Substitutions in a nanobody against a Leptospira SRPBCC domain-containing protein

The target is an SRPBCC domain-containing protein from Leptospira: METIRFSILIDADVKTVWHKMLEDSSYRIWAKEFHEGSYFEGSWEKESEIRFLAQDENDKPQGMYAKIRENIPYQFISIEHIGLISGGVIDTESEEVKNGPPLLKTIRFKKNPMEKQS

The starting nanobody, numbered sequentially along the chain: QVQLQESGGGLVQAGGSLRLSCAASGSTAWILQMGWYRQAPGKEREFVAGISRGGSTKYADSVKGRFTISRDNDTVYLQMNSLKPEDTAVYYCAAGVWPFDLFTGEVSYWGQGTQVTVSS

Predicted starting complex, target first:
């Protein structure tokens, strides 16, 4: 299993940013700035399944089917990619999905002295 | 594991048009987003346009209305109209394997880049 690590640098109160990034209503607000209609289904608790979703060009769900491997509040969350969702259909079985390079993504919440430049 | 190959760059006069292409090969099932960044000499690489596997698009404010991104399977295109000297840069194809990676700047794969030069 290959691991990809990712850190989010924050020039704000980390606890507030954590809640605004992960809570359902707040997620829908900030995520739409990158992809209209983005949402998730599931839970951020350790070992829970979660689906990161948006509508495709035919108004059908697409995105990532994942599992939370670690959740240490206000510090980091680790997300394992289990499959893809295309046209509302989950694919966990294709060889390309099973052998894809980025299987685990860790998001760390850190105070960022230069956060506003992204 | 994933290779991105750009083409279509070149020299064009202001007001002209170019069409860039980027073909992805290799382990492409993981690619959820593709798009373009650009880097002018002495400047940081900046987001230009992105498209999700399902067709959702996003553009930098500086190119909205002039550039159009489109996708055909694992090939993305950037149609660049009404080009300005300020658009002169090396244009990089980018691919993201997680939702929003491309749009947050966490690009998983980069192409080699193709030069676009817009003369006044």
């Amino acid at each position: 299993m290959e691991t990809i690590r990712f850190s989010i640098l924050i020039d704000a109160d980390v606890k507030t940013v954590w809640h605004k990034m992960l809570e359902d209503s707040s997620y829908r607000i900030w995520a739409k700035e990158f992809h209209e209609g983005s949402y998730f289904e599931g839970s951020w608790e350790k070992e829970s399944e979660i689906r990161f979703l948006a509508q495709d060009e035919n108004d059908k769900p697409q995105g990532m089917y994942a599992k939370i491997r670690e959740n240490i509040p206000y510090q980091f969350i680790s997300i394992e990619h289990i499959g893809l969702i295309s046209g509302g259909v989950i694919d966990t079985e294709s060889e390309e999905v099973k052998n894809g390079p980025p299987l685990l993504k860790t998001i760390r919440f850190k105070k960022n002295p230069m956060e506003k430049q992204s | 594991q994933v290779q991105l190959q750009e083409s279509g760059g070149g020299l064009v006069q202001a007001g002209g048009s170019l069409r860039l292409s980027c073909a992805a090969s290799g382990s492409t099932a993981w690619i959820l987003q593709m798009g373009w960044y650009r880097q002018a000499p002495g400047k940081e690489r900046e987001f230009v346009a992105g498209i999700s596997r399902g067709g959702s698009t996003k553009y930098a404010d500086s190119v909205k209305g002039r550039f159009t991104i489109s996708r055909d399977n694992d090939t993305v295109y950037l149609q660049m109209n009404s080009l300005k000297p300020e658009d002169t840069a090396v244009y990089y194809c980018a691919a993201g394997v997680w939702p929003f990676d491309l749009f947050t700047g966490e690009v998983s794969y980069w192409g080699q880049g193709t030069q676009v030069t817009v003369s006044s």

Every structure and outcome here is a computed prediction, with no experimental confirmation.

1. Think of Val97Pro as a predicted downgrade to binding. The binder's Val97, in CDR3, only grazes target Met64, and the proline mutant cannot be placed reliably. With so little contact to lose, the likelier problem is proline's restriction of the loop backbone. The starting design remains the parent.

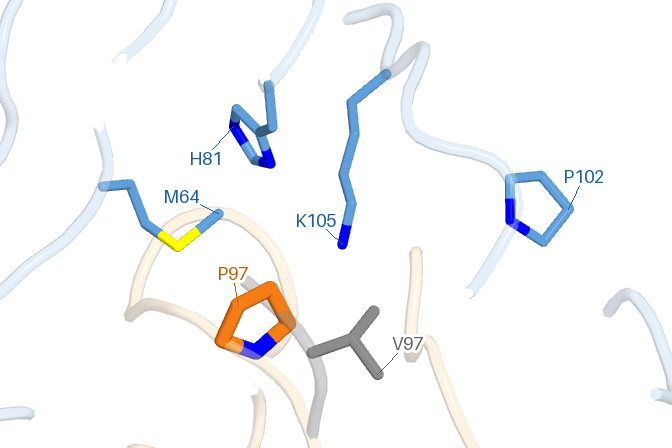
Val97Pro near target Met64, His81, Pro102 and Lys105, with the old side chain gray, the new one orange and target residues blue. Throughout, dashed lines are the polar contacts of just the one model drawn; only those that persist from model to model count as bonds in the text.

2. The Phe103Trp mutant is expected to keep roughly the parent's affinity. Phe103 in CDR3 rests against target Phe34. Tryptophan preserves the aromatic character, but its position is too uncertain to say whether that contact survives. Phe103 stays.

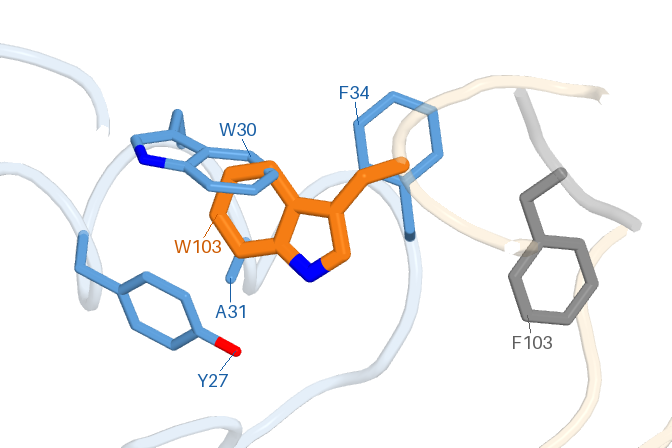
Phe103Trp laid onto the parent's pose, with target Tyr27, Trp30, Ala31 and Phe34.

3. In this binder, Trp30Phe makes little difference to predicted binding. The CDR1 tryptophan lies against target His81, Gly100, Pro101 and Leu103, whereas phenylalanine meets Gly63 and Leu84 in a shifted pose. In CDR3, Phe100 gains target Trp44 and Phe52, and Leu102 replaces Phe103 against target Phe34. These gains and losses may cancel, and the substitution is dropped.

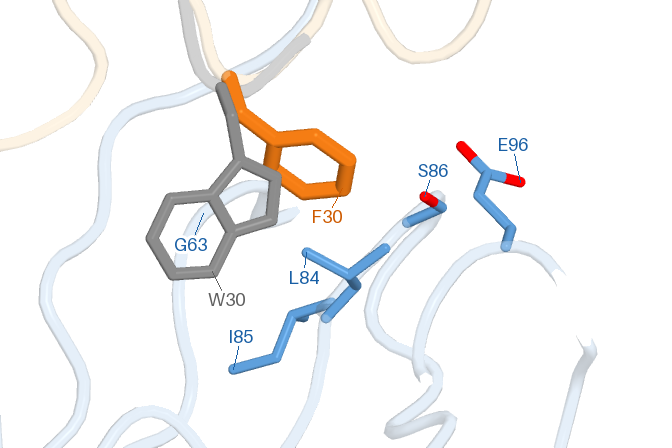
Trp30Phe with target Gly63, Leu84, Ile85, Ser86 and Glu96, the old binder laid onto the new pose.

4. Once Thr28Asn is made, the modelled interaction is about as strong as the parent's. Thr28 in CDR1 has no steady partner, and asparagine just brushes target Leu84. The pose moves, and the binder's Trp30 trades target His81 and Gly100 for Gln62 and Gly63, among other exchanges that bring no net benefit. The parent is unchanged.

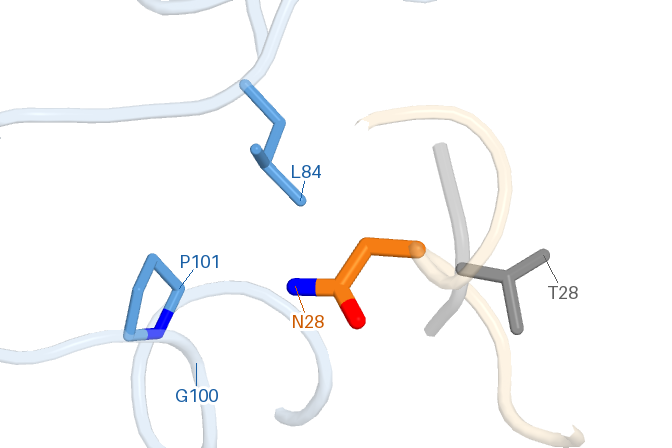
Thr28Asn with target Leu84, Gly100 and Pro101, the old binder laid onto the new pose.

5. When Ser27Gly, Gly54Tyr and Leu102Glu are introduced together, predicted binding improves. In CDR2, Gly54 offered a backbone hydrogen bond to target Gln62, while tyrosine spreads its ring across Phe34, His35, Ala54 and Gln62. In CDR3, Leu102 had no steady contact, but glutamate lies against target Glu33 and Phe34. Position 27 in CDR1 stays marginal. The pose also shifts, bringing the binder's Leu32 onto target Phe34 and its Phe100 onto Trp44. The added aromatic packing is a plausible contributor, though this mutant cannot separate the three substitutions. All are carried into the new parent.

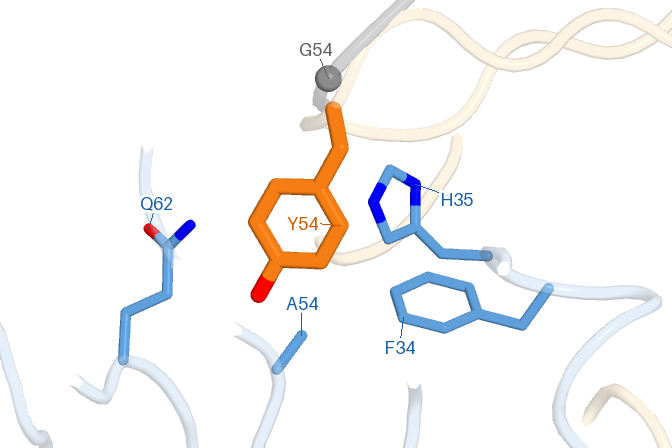
Gly54Tyr with target Phe34, His35, Ala54 and Gln62, the old binder laid onto the new pose.

6. Think of Tyr54Thr, Asp101Gly and Phe103Met together as a large predicted downgrade. They remove the ring on the target's Phe34 patch, the CDR3 salt bridge to target Lys105, and a second ring that now sits against target Val17, Met21 and Trp30. No dependable pose emerges, and any of these losses could matter. None of the three is kept.

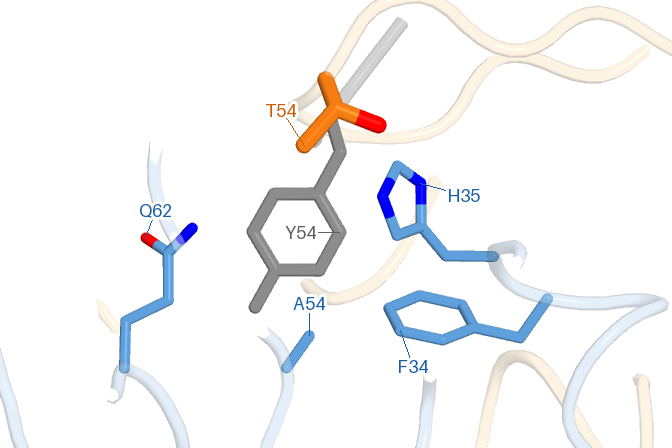
Tyr54Thr laid onto the parent's pose, with target Phe34, His35, Ala54 and Gln62.

7. The Phe100Asn mutant is predicted to lose much of the parent's affinity. Phe100 occupies a hydrophobic pocket formed by target Met21, Leu22, Tyr27, Trp30, Trp44, Phe52, Ile79 and Ile107. The mutant has no trustworthy placement, probably because a small polar amide fills this space poorly and is costly to bury. The parent keeps Phe100.

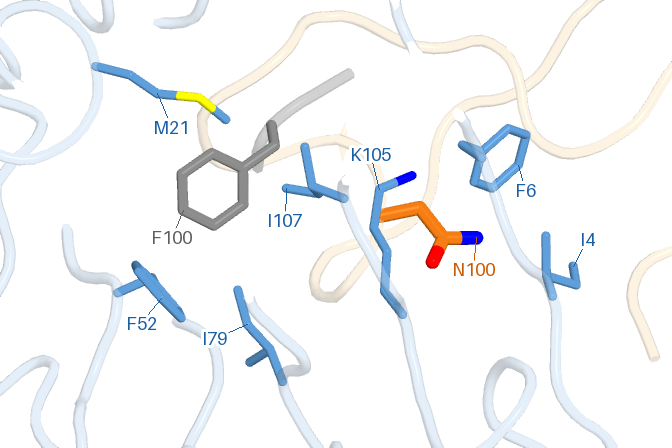
Phe100Asn laid onto the parent's pose, with target residues including Met21, Phe52, Ile79 and Ile107.

8. In this binder, Gly26Asn does not appreciably alter computed binding. Gly26 in CDR1 has no consistent contact, and asparagine only skims target Asn99. The position seems too peripheral for this change to matter, and glycine is retained.

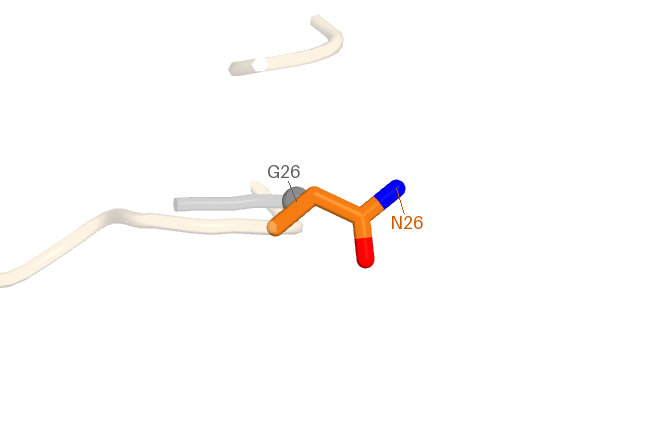
Gly26Asn, with no target residue close enough to be drawn.

9. Once Tyr54Asn is made, the predicted interaction is undermined. Tyrosine covered target Phe34, His35, Ala54 and Gln62, and with asparagine the pose becomes uncertain. This mutant isolates position 54, and it suggests that the patch suits a broad ring better than a short polar group. Tyr54 stays.

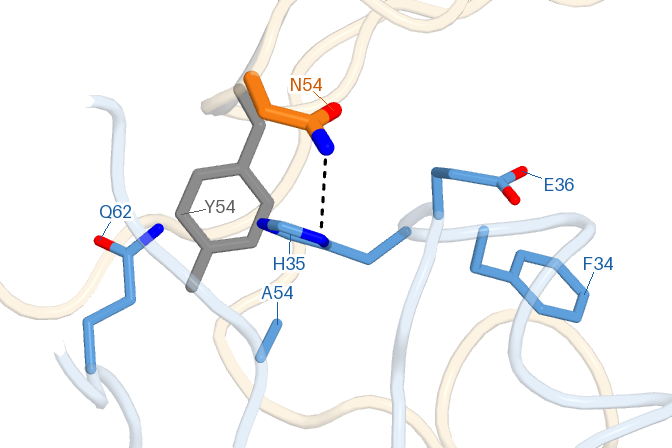
Tyr54Asn with target Phe34, His35, Glu36, Ala54 and Gln62.

10. When Trp98Phe is introduced into the parent, modelled binding improves. The CDR3 tryptophan touches target Met64, Ile79, His81, Leu104 and Lys105. Phenylalanine keeps Ile79 and Lys105 and adds Ile107. Elsewhere, the binder's Arg53 forms a salt bridge with target Glu96, while its Trp30 loses Val97. The smaller ring may fit more comfortably against these strands despite touching less of them. This mutant becomes the parent.

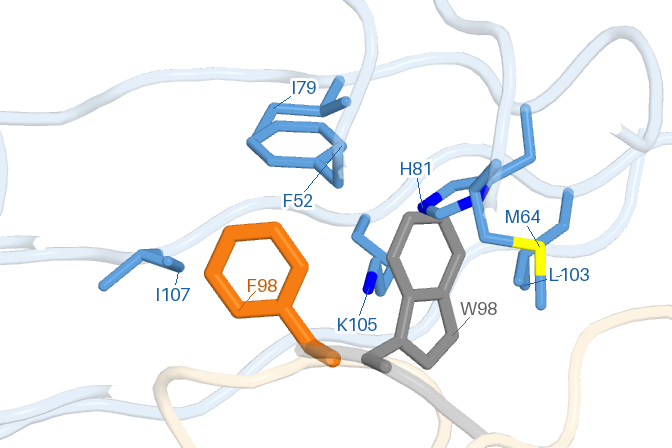
Trp98Phe with target residues including Met64, Ile79, His81, Lys105 and Ile107.

11. Think of Leu32Asn with Glu106Tyr as a severe downgrade to predicted binding. Leu32 in CDR1 spans target Phe34 and Met64, and Glu106 in CDR3 rests on target Phe6. The mutant's pose is unresolved. Putting an amide between two hydrophobic partners is a plausible cost, but the tyrosine could be responsible too. Both are discarded.

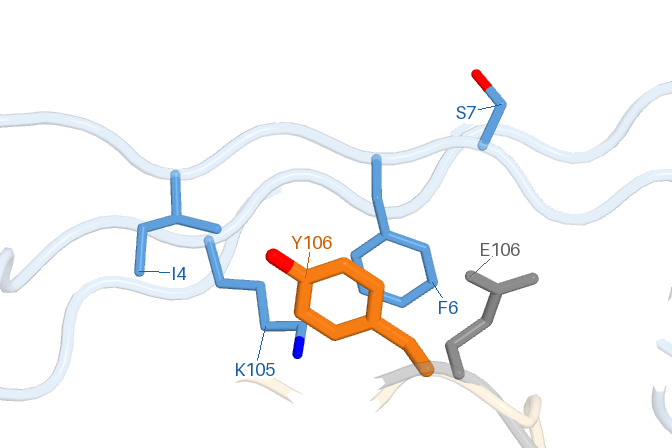
Glu106Tyr with target Ile4, Phe6, Ser7 and Lys105.

12. The mutant with Ala29Ser and Phe100Ile is predicted to gain a great deal of affinity. Position 29 in CDR1 touches target Glu96 both before and after. Ile100 keeps target Met21, Trp30 and Ile107, gives up Leu22, Tyr27 and Trp44, and picks up Ile79. The binder's Phe98 moves from target Ile79 onto Leu103 and Leu104, and the Arg53 salt bridge disappears. Unlike asparagine, isoleucine keeps the pocket's occupant hydrophobic, and its compact shape may let CDR3 settle better. Neither substitution is tested alone, so the credit belongs to the pair, which defines the new parent.

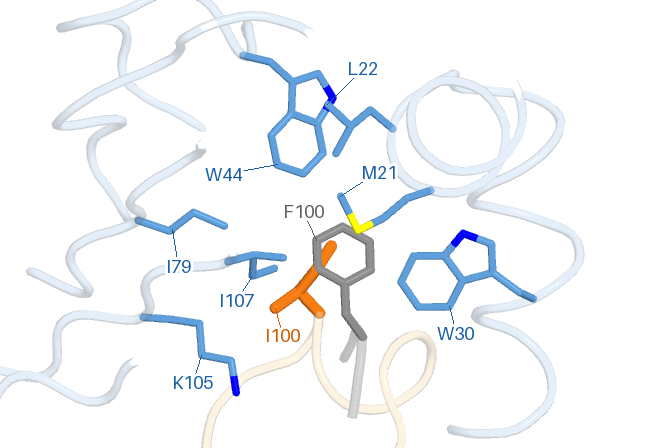
Phe100Ile with target residues including Met21, Leu22, Trp30, Trp44, Ile79 and Ile107.

13. In this binder, Lys58Asn leaves expected binding about where it was. Either side chain at this CDR2 position makes only glancing contact with target Glu33, so the positive charge apparently adds little. Small contact changes elsewhere bring no net gain, and Lys58 remains.

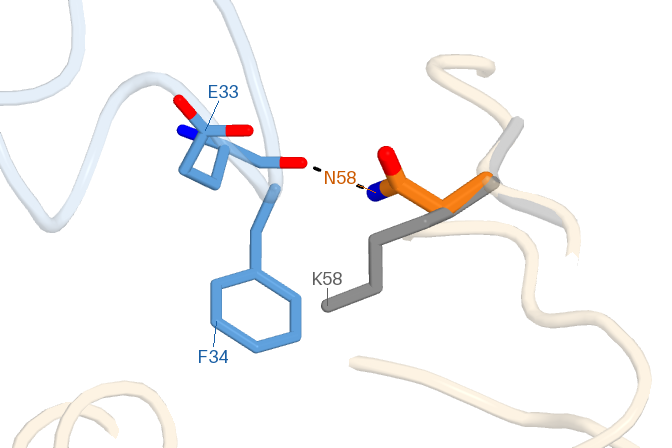
Lys58Asn with target Glu33 and Phe34.

14. Once Glu106Tyr and Ser108Thr are made, the computed interaction is badly undermined. Glu106 now only grazes target Lys105, whereas tyrosine presses against Ile4, Phe6 and Lys105. Ser108, also in CDR3, had no steady partner, and threonine brushes target Ile4. Meanwhile, the binder's Pro99 loses target His81, so the new contacts at the edge may disturb the loop's central fit. The parent stands.

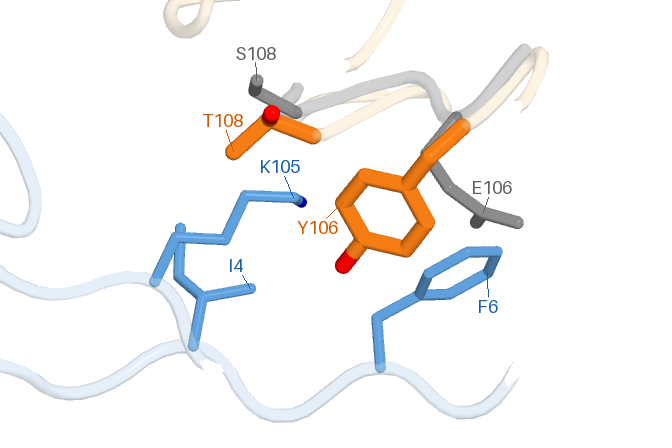
Glu106Tyr and Ser108Thr with target Ile4, Phe6 and Lys105.

15. When Lys58Asn, Glu106Tyr and Ser108Thr are combined in the parent, predicted binding is weakened. Tyr106 now reaches target Ile8 and Thr108 meets Phe6, while position 58 still only skims Glu33. The binder's Glu102 loses its contact with target Glu33. The drop is smaller than in the previous mutant, and the contacts do not clearly explain why adding Asn58 softens it. None is carried forward.

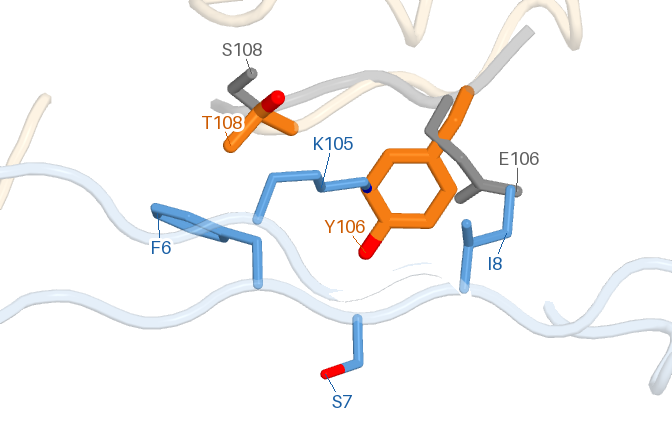
Glu106Tyr and Ser108Thr with target Phe6, Ser7, Ile8 and Lys105.

16. Think of Ser56Gly with Glu106Tyr as a major predicted downgrade. Glycine removes the CDR2 serine's hydrogen bond to target His35, leaving only light contact with Phe34 and His35. Tyr106 again lies on target Ile4, Phe6 and Lys105, while the binder's Pro99 loses His81 and its Asp101 loses packing against Lys105. Every mutant containing Tyr106 fares worse, which makes it a suspect, though it is never tested alone. The parent is retained.

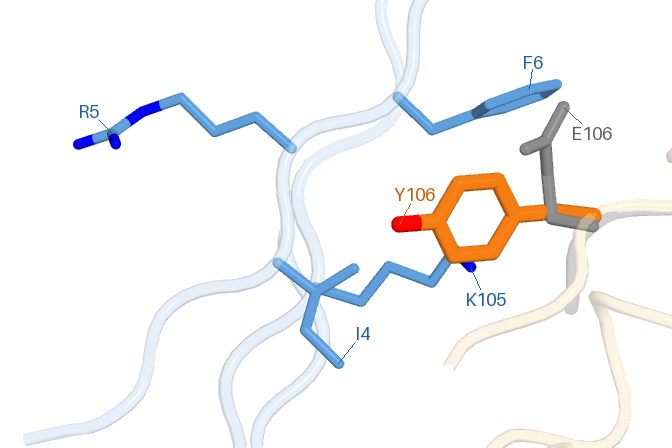
Glu106Tyr with target Ile4, Arg5, Phe6 and Lys105.

The best design is mutant 12, carrying Ser27Gly, Ala29Ser, Gly54Tyr, Trp98Phe, Phe100Ile and Leu102Glu. It is predicted to bind far better than the starting nanobody, with moderate confidence in the interface.

Its sequence: QVQLQESGGGLVQAGGSLRLSCAASGGTSWILQMGWYRQAPGKEREFVAGISRYGSTKYADSVKGRFTISRDNDTVYLQMNSLKPEDTAVYYCAAGVFPIDEFTGEVSYWGQGTQVTVSS

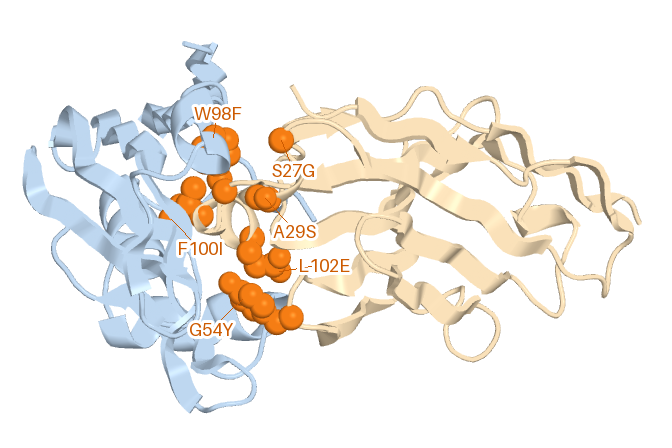
The final complex, with the target pale blue, the binder pale orange and side chains that differ from the start as orange spheres.

For this target, the predictions favor a largely hydrophobic CDR3 in which fit matters more than bulk. Binder position 100 needs a nonpolar side chain against target Met21, Trp30, Ile79 and Ile107, and isoleucine, paired with Ser29, does best among those tried. Position 98 prefers phenylalanine to tryptophan. The best design also has Pro99 on target Phe52, Met64 and His81, Phe103 on the helix bearing Val17 and Met21, and Asp101 salt-bridged to Lys105.

Around target Phe34 and His35, the models favor tyrosine at binder position 54, accompanied by Leu32, Glu102 and the hydrogen-bonding Ser56. The binder's Trp30 covers the target strand from His81 to Leu84, though phenylalanine is tolerated there in the starting design. The substitutions tried at binder positions 26, 28 and 58 make little difference on their own. The predictions argue against asparagine at 54 or 100, proline at 97, and combinations containing tyrosine at 106, even when that ring adds contacts.